Designing a minibinder for U-box domain-containing protein 35-like

Target sequence: MDRIQERDESNRSRHSSSSVVALAIKGNKKSKYVVQWALNKFVPEGMIVFKLIHVHAGIVGVPTPMGNLLPISQVRDDVAAAYRQEVEWQTNQMLLPFKKMCEQRKVHVDVVVIESDDVASAVAEEITKDGITKLVVGASSGGLFKSRTPGTPSTLSVNAFNLKCQFYIG

Starting binder sequence: MLSKETKEKLKEYFKKYKIKSLEELSELLKEFGIEPNKENLKEIKEILKEQYKNAKSSENAYSDDALYFWYALKLILRNYKKKKEQ

Computed backbone of the complex, before any changes:
């Protein structure tokens, strides 16, 4: 925002900021329908940006050609790096159709991939960090955001309405 | 499909030489006249699987080299598919 300033632009430069909707994407067969639902719900509101959040478990092992896993501490560093590149590529390929769905509907999409063994906490942290107030999850993910004890991401609750974020099942 | 002669050259090469980069592996395939399509790379993967198994049994350094090549071939296949789409 350079000099357009701001006031001569009535409130347009302020309102040219898009509202952000986060989508928690598991990468299963139903993820396509979550994205489609969110597009249908939010595109009519105009000026919408999506943040696709995908969380995957930490890499603790490297598959071998024999089908077993070697602990990552037991492989040479270049092997571990090559496997991490493989995982990164696989994740990007899985997310690519969802990015294209958004782009076809003229919705800007940011993708965030998070390595964590606690999906709900990782998603809650990400949406809180950016002040995101709208979160879409798939029906199979709804239980991940059930009530938590005090001291966890406090924006999640069994009622979901105590979250400072509107919670949608897509 | 790789000829028996080409497979034996690959086996001999992998035993004798250490390829330490994706570029070197890609150039090896070119020098052997191997198009990095899915079918040919599947046959090379079987060679590497056998070498990994044998190297692991003897506790020598070839097991890490074979495992590295196993993942490097995946990257080569992707580069080939990308160029083919262009």
């Amino acid at each position: 925002m350079d000099r357009i300033q701001e006031r001569d632009e009535s409130n347009r430069s302020r309102h040219s900021s898009s509202s952000v909707v986060a989508l928690a994407i598991k990468g299963n067969k139903k993820s396509k329908y979550v994205v489609q639902w969110a597009l249908n719900k939010f595109v009519p509101e105009g000026m919408i940006v999506f943040k696709l959040i995908h969380v995957h478990a930490g890499i603790v092992g490297v598959p071998t050609p024999m089908g077993n896993l070697l602990p990552i501490s037991q492989v040479r560093d270049d092997v571990a790096a090559a496997y991490r590149q493989e995982v990164e590529w696989q994740t990007n390929q899985m997310l690519l159709p969802f990015k294209k769905m958004c782009e076809q509907r003229k919705v800007h999409v940011d993708v965030v991939v998070i390595e964590s063994d606690d999906v709900a906490s990782a998603v809650a942290e990400e949406i809180t960090k950016d002040g995101i107030t709208k979160l879409v999850v798939g029906a199979s993910s709804g239980g991940l955001f059930k009530s938590r004890t005090p001291g966890t991401p406090s924006t999640l609750s069994v009622n979901a309405f105590n979250l400072k974020c509107q919670f949608y099942i897509g | 499909m790789l000829s028996k002669e080409t497979k034996e050259k690959l086996k001999e090469y992998f035993k004798k030489y250490k390829i330490k980069s994706l570029e070197e592996l890609s150039e090896l395939l070119k020098e052997f006249g191997i198009e990095p399509n899915k079918e040919n790379l599947k046959e090379i993967k079987e060679i590497l699987k056998e070498q990994y198994k044998n190297a692991k049994s003897s506790e020598n350094a070839y097991s890490d080299d074979a495992l590295y090549f196993w993942y490097a071939l995946k990257l080569i296949l992707r580069n080939y598919k990308k160029k083919k789409e262009q």

The target, possibly a single domain of the full protein, comes from a plant of the 50 kb inversion clade. All structures and binding outcomes here are computational estimates, and none has been measured.

The site has two main parts. One is a strand-and-loop segment containing the target's Val62, Pro63, Thr64, Pro65 and Met66. The other runs from Arg76, in a loop, into a helix bearing Asp78, Val79, Ala82, Tyr83, Gln85, Glu86 and Trp89. The 86-residue binder lays its third helix against the first part, while its fourth helix reaches both. Every replacement is made in the binder, on the running best, which is initially the starting design.

1. Q: What does D65G+Y71A, in the fourth helix, do? A: Predicted affinity is far lower, and the mutant is dropped. The binder's Asp65 forms a salt bridge with the target's Arg76, while its Tyr71 rests against Val62, Tyr83 and Glu86 and hydrogen-bonds to the Pro63 backbone. Glycine and alanine lack the groups for these jobs, and no reliable bound arrangement emerges. Either loss could be responsible.

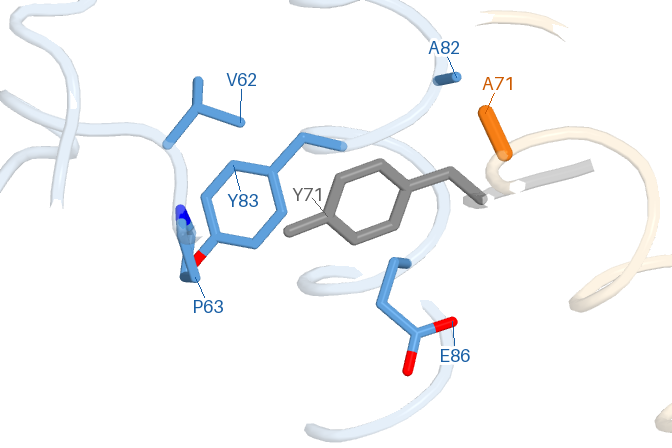
Y71A is overlaid on the earlier design's pose near Val62, Pro63, Tyr83 and Glu86, with the old side chain gray, the new one orange and target residues blue. Throughout, dashed lines are the polar contacts of just the one model drawn; the text follows the consensus of the predictions, so the two can differ.

2. Q: How does D64T+L75T fare? A: Predicted binding is essentially unchanged, so the running best stays. The binder's Thr64 leans on the target's Arg76 as Asp64 does, and position 75 only grazes the target's Gln85 with either side chain. Neither the charge at 64 nor the leucine at 75 appears essential.

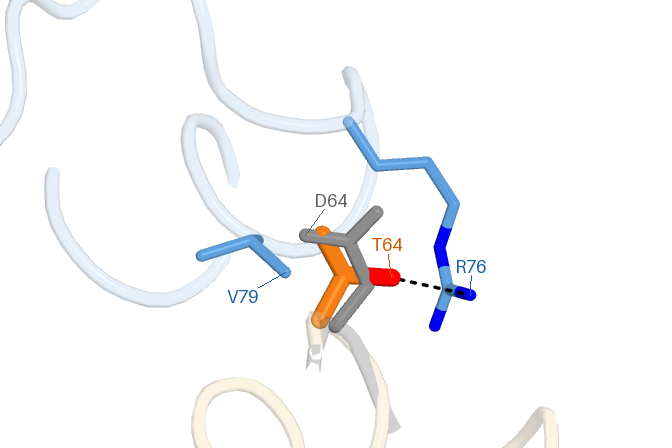
D64T is shown beside the target's Arg76 and Val79.

3. Q: What follows from D65E+Y71F? A: The modelled interaction gets weaker, and neither replacement is kept. Glutamate retains the charge that the binder's Asp65 offers the target's Arg76, but is longer. Phenylalanine retains the ring of Tyr71 without its hydroxyl, the likely donor to the target's Pro63 backbone. The mutant's placement is uncertain, so its contacts cannot be read.

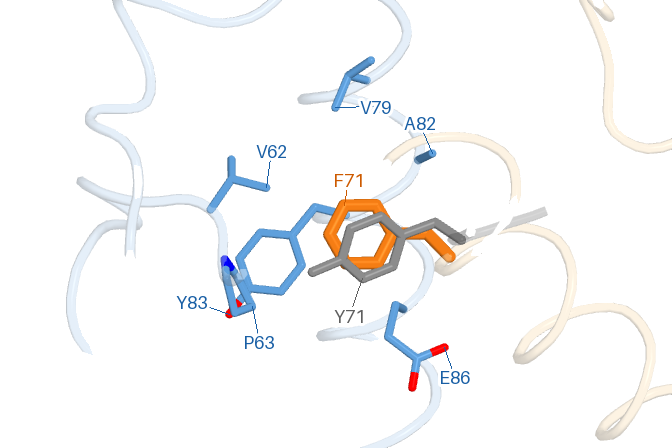
Y71F is shown among the target's Val62, Pro63, Tyr83 and Glu86.

4. Q: What about D64Y alone? A: It comes out level in the prediction and is not adopted. Where the binder's Asp64 touches only Arg76, tyrosine also reaches the target's Val75 and Val79 and hydrogen-bonds to the Gln74 backbone. There is evidently room for a ring here, but extra contacts need not raise predicted affinity.

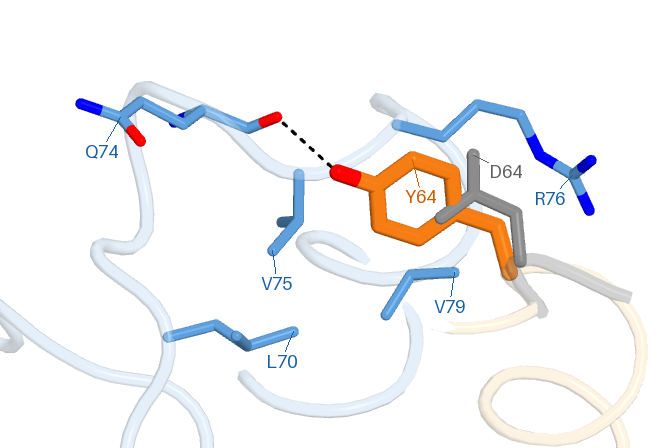
D64Y is shown with the target's Gln74, Val75, Arg76 and Val79.

5. Q: Where does K49D+Y71F land? A: It falls far behind in the prediction and is discarded. Lys49, in the binder's third helix, lies against the target's Pro65 and Met66, a surface that plausibly suits its long hydrocarbon stem better than a short acid. Tyr71 also loses its hydroxyl again. With no dependable docking, the two effects cannot be separated.

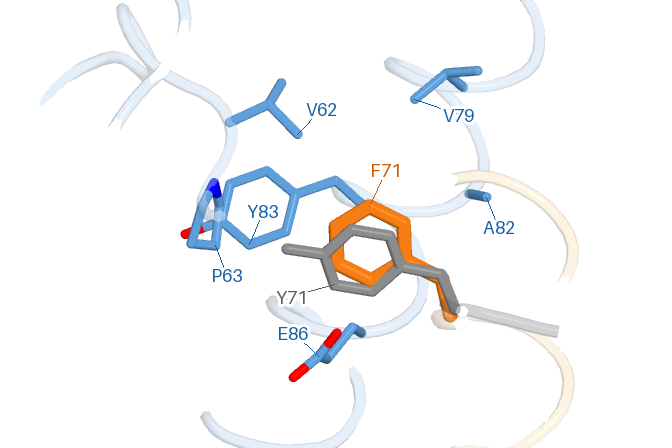
Y71F is shown near the target's Val62, Pro63, Ala82 and Tyr83.

6. Q: What is the effect of Y68N+Y71W? A: The pair is predicted to impair binding greatly, leaving the running best in place. The binder's Tyr68 covers the target's Asp78 and Ala82, and asparagine offers less surface. Tryptophan at 71 is bulkier than tyrosine and holds its hydrogen-bond donor elsewhere. Either might spoil the fit, though the complex is too uncertain to tell.

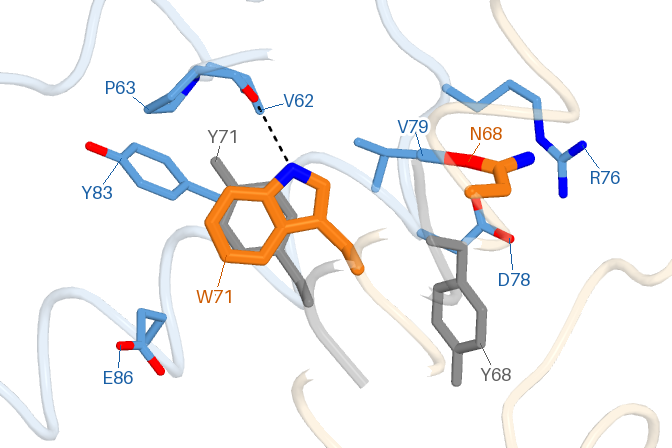
Y68N+Y71W is shown with the target's Val62, Pro63, Asp78, Tyr83 and Glu86.

7. Q: How does A61E+D64N compare? A: Predicted affinity is higher, and this mutant becomes the running best. The binder's Ala61 hardly reaches the target's Arg76, whereas Glu61 forms a salt bridge with it. Asn64 keeps its contact with that arginine and adds a hydrogen bond to its backbone. Holding both the charged tip and the main chain probably helps, though neither replacement is tested alone.

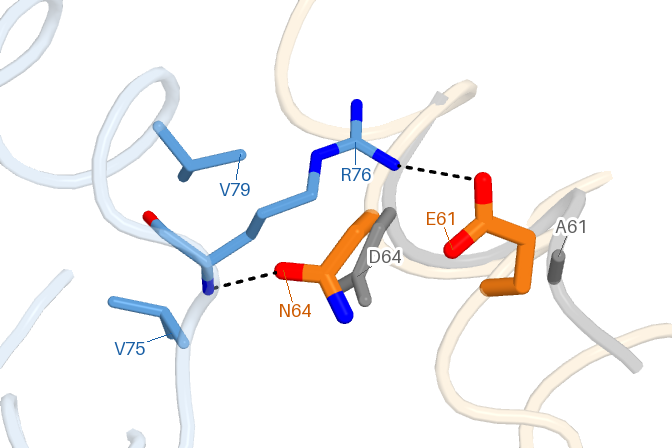
A61E+D64N is shown around the target's Val75, Arg76 and Val79.

8. Q: What does L67I do by itself? A: The modelled interaction gets stronger, so Ile67 is carried forward. The binder's Leu67 touches the target's Thr64 and Val79, while isoleucine touches only Val79. The contacts do not explain the gain, although branching nearer the backbone may fit this nonpolar spot better.

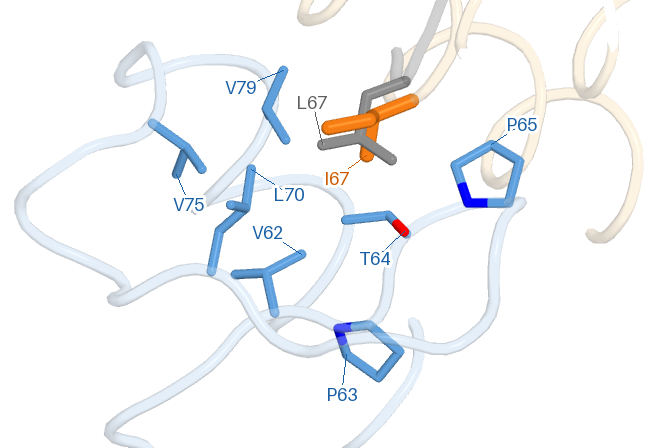
L67I is shown near the target's Thr64, Pro65, Leu70 and Val79.

9. Q: What happens with K49S+K53E+D65E? A: This mutant is a poorer predicted binder and is set aside. The binder's Ser49 hydrogen-bonds to the backbone of the target's Pro65 but gives up the Met66 contact of Lys49. Glu53 still meets Met66, and Tyr52 gains Leu70. Glu65 keeps the salt bridge to Arg76, yet Glu61 loses its own, perhaps displaced by the longer acid.

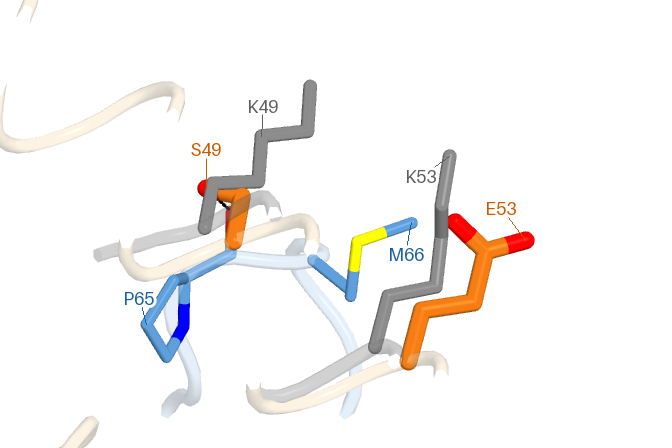
K49S+K53E is shown beside the target's Pro65 and Met66.

10. Q: What does I67Y change? A: Predicted affinity drops sharply, and isoleucine stays. The binder's Ile67 sits against the target's Val79, but with tyrosine the model finds no convincing complex. A large ring with a polar tip is probably too much for a space that accepts leucine or isoleucine.

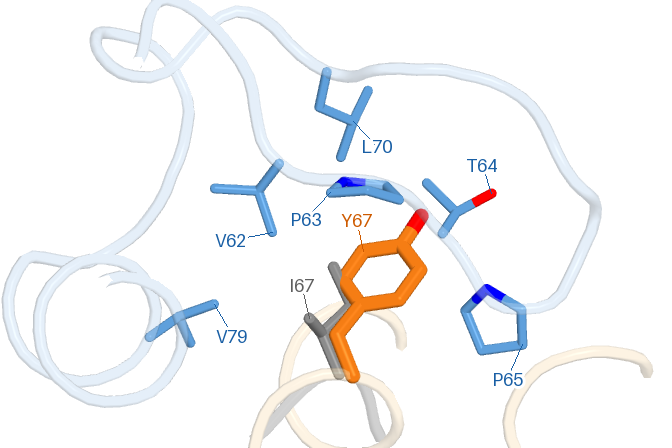
I67Y is shown among the target's Val62, Thr64, Pro65 and Val79.

11. Q: How does N37S+R78N turn out? A: It comes out behind in the prediction and is not kept. The binder's loop position 37 makes no lasting target contact either way. Asn78 still touches the target's Trp89, but trades the Arg78 salt bridge to Glu86 for a hydrogen bond. The binder's Ile67, Lys74 and Leu75 gain contacts, while Tyr52 leaves the target's Thr64 and Pro65, a shift that may matter as much as the lost charge.

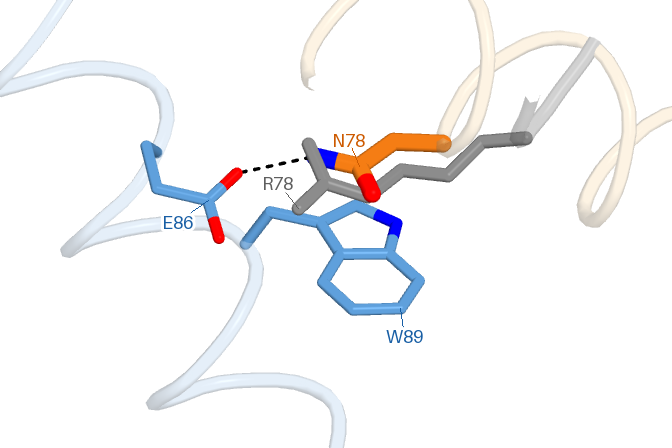
R78N is shown with the target's Glu86 and Trp89.

12. Q: What comes of W70H+L75G+K82A? A: The set is predicted to impair binding, so the running best is unchanged. The binder's His70 meets the target's Pro65 with a smaller ring than Trp70, Gly75 loses a faint touch on Gln85, and position 82 stays clear of the target. Ile67 gains the target's Thr64, but Tyr52 loses it, and Lys49 leaves Pro65 and Met66. Less ring surface, or a helix loosened by glycine, could be the cause.

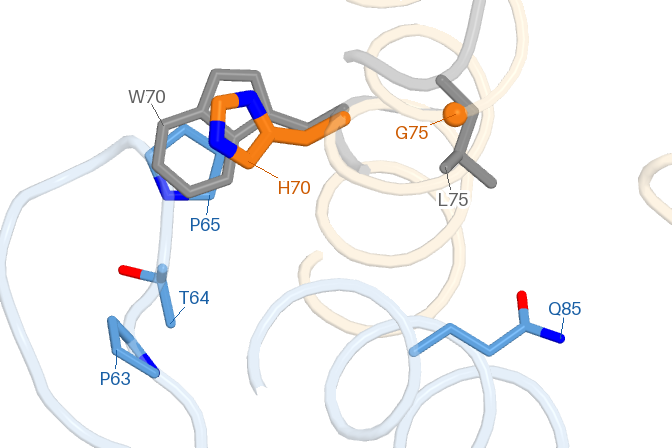
W70H+L75G is shown near the target's Thr64, Pro65 and Gln85.

13. Q: What is the result of Y68L+A72L+R78N? A: This mutant is a better predicted binder and takes over as the running best. The binder's Leu68 keeps the Tyr68 contacts with the target's Asp78 and Val79 but releases Ala82. Position 72 has no steady contact before or after, and Asn78 again hydrogen-bonds to Glu86. The binder's Lys74 and Leu75 settle against Glu86 and Gln85, although its Lys20 nears the like-charged Arg76. Since R78N also appears in mutant 11, the leucines may supply the gain by reseating the helix.

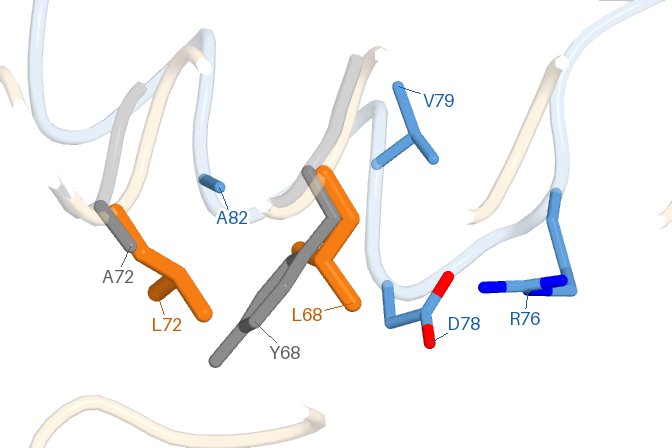
Y68L+A72L is shown with the target's Asp78, Val79 and Ala82.

14. Q: How does W70E+Y71F perform? A: The modelled interaction gets much weaker, and the pair is rejected. The binder's Glu70 still touches the target's Pro65, but offers a charge in place of a broad ring. Phe71 remains among the target's nonpolar residues, yet loses the Pro63 hydrogen bond and the Glu86 contact. The binder's Tyr52 also leaves Thr64, Pro65 and Met66. Together, the two replacements seem to loosen the hold on this whole segment.

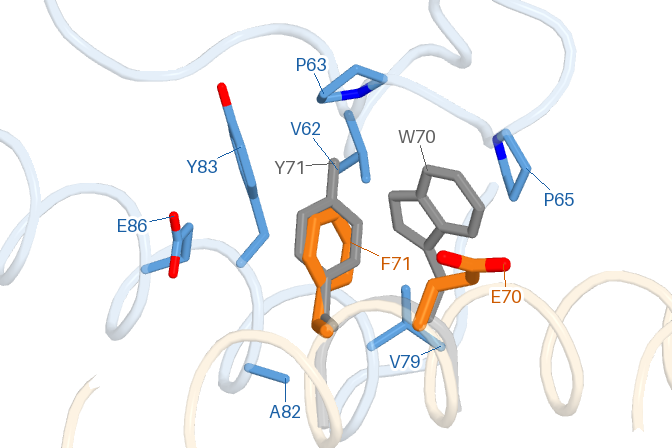
W70E+Y71F is shown with the target's Val62, Pro63, Pro65, Tyr83 and Glu86.

15. Q: What does Y52R+I67W+Y71L bring? A: Predicted affinity is much lower, and none of the three is retained. Arginine replaces the binder ring that spans the target's Thr64, Pro65 and Met66. Tryptophan may crowd Val79, as tyrosine at 67 seems to, and Leu71 cannot offer Pro63 a side-chain hydrogen bond. No trustworthy pose remains to apportion the blame.

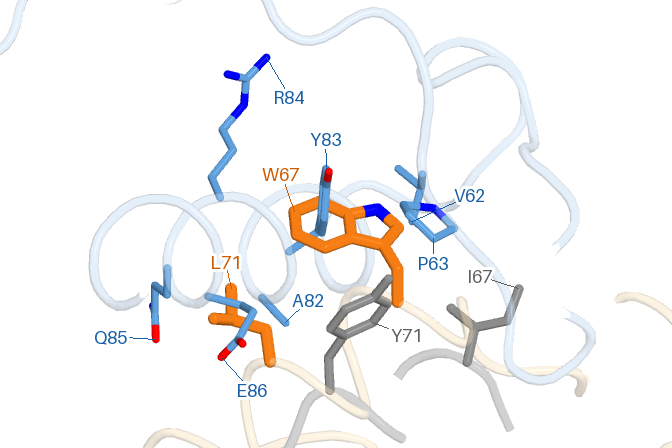
I67W+Y71L is overlaid on the earlier design's pose near the target's Val62, Pro63, Tyr83 and Glu86.

16. Q: How about E61L+I67V+L68I? A: It finishes far behind in the prediction, and the running best holds. The binder's Leu61 cannot form the Glu61 salt bridge with the target's Arg76. Val67 offers Val79 less surface, and Ile68 reshapes the side chain facing Asp78 and Val79. The binding mode is unresolved, so these remain possible causes.

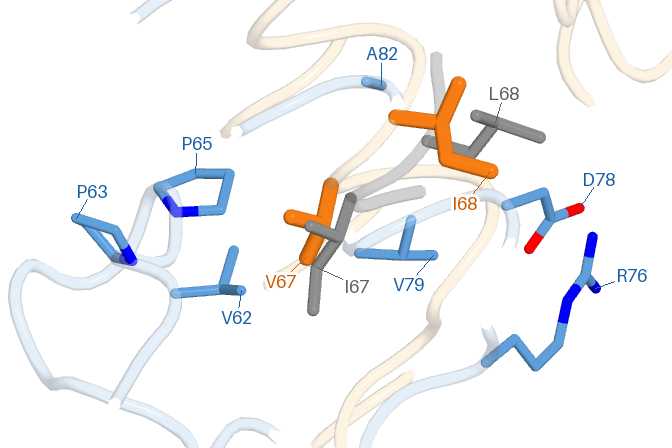
I67V+L68I is shown near the target's Arg76, Asp78 and Val79.

17. Q: What does L22P+Q51M do? A: The pair is predicted to improve binding and becomes the running best. Neither position, in the binder's second and third helices, steadily touches the target before or after. The binder's Glu61 gains a backbone hydrogen bond to the target's Arg76. Any effect is presumably indirect, and the contacts do not reveal which replacement matters.

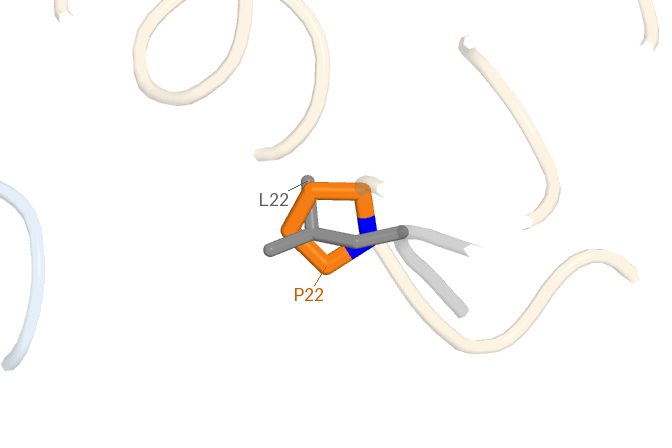
L22P is shown with no target residue close enough to be drawn.

The best design overall is mutant 17, carrying L22P+Q51M+A61E+D64N+L67I+Y68L+A72L+R78N. Its predicted binding is far better than that of the start, and its interface is modelled with confidence.

Final binder sequence: MLSKETKEKLKEYFKKYKIKSPEELSELLKEFGIEPNKENLKEIKEILKEMYKNAKSSENEYSNDAILFWYLLKLILNNYKKKKEQ

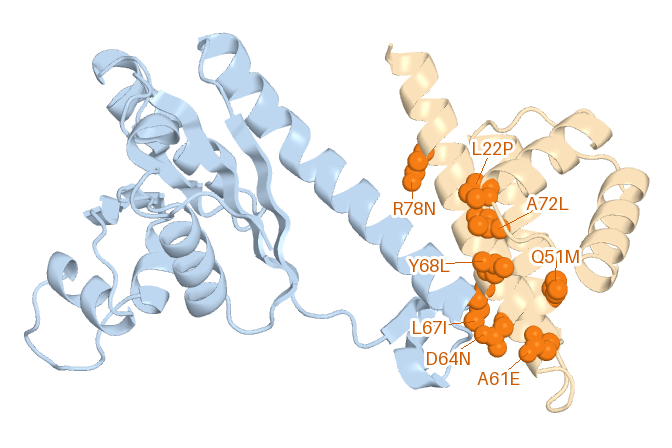
The final complex shows the target in pale blue and the binder in pale orange, with side chains that differ from the start as orange spheres.

What does this target want? The predictions favor tyrosine at binder position 71, with its ring among the target's Val62, Ala82, Tyr83 and Glu86 and a hydrogen bond to Pro63. Every mutant lacking it falls behind, although it is never replaced alone. Around the target's Arg76, they favor acids at binder positions 61 and 65, with Asn64 holding the backbone, though position 64 is tolerant. Against the target's Val79, they favor medium-sized nonpolar side chains, isoleucine at 67 and leucine at 68.

The favored designs also cover the target's Thr64, Pro65 and Met66 with the binder's Tyr52, Trp70, Lys49 and Lys53. At the target's Glu86 and Trp89, a neutral Asn78 can serve in the right company. The predictions argue against large rings at 67 and, less directly, against removing the hydroxyl at 71, shrinking Trp70, or disturbing the salt bridges to Arg76.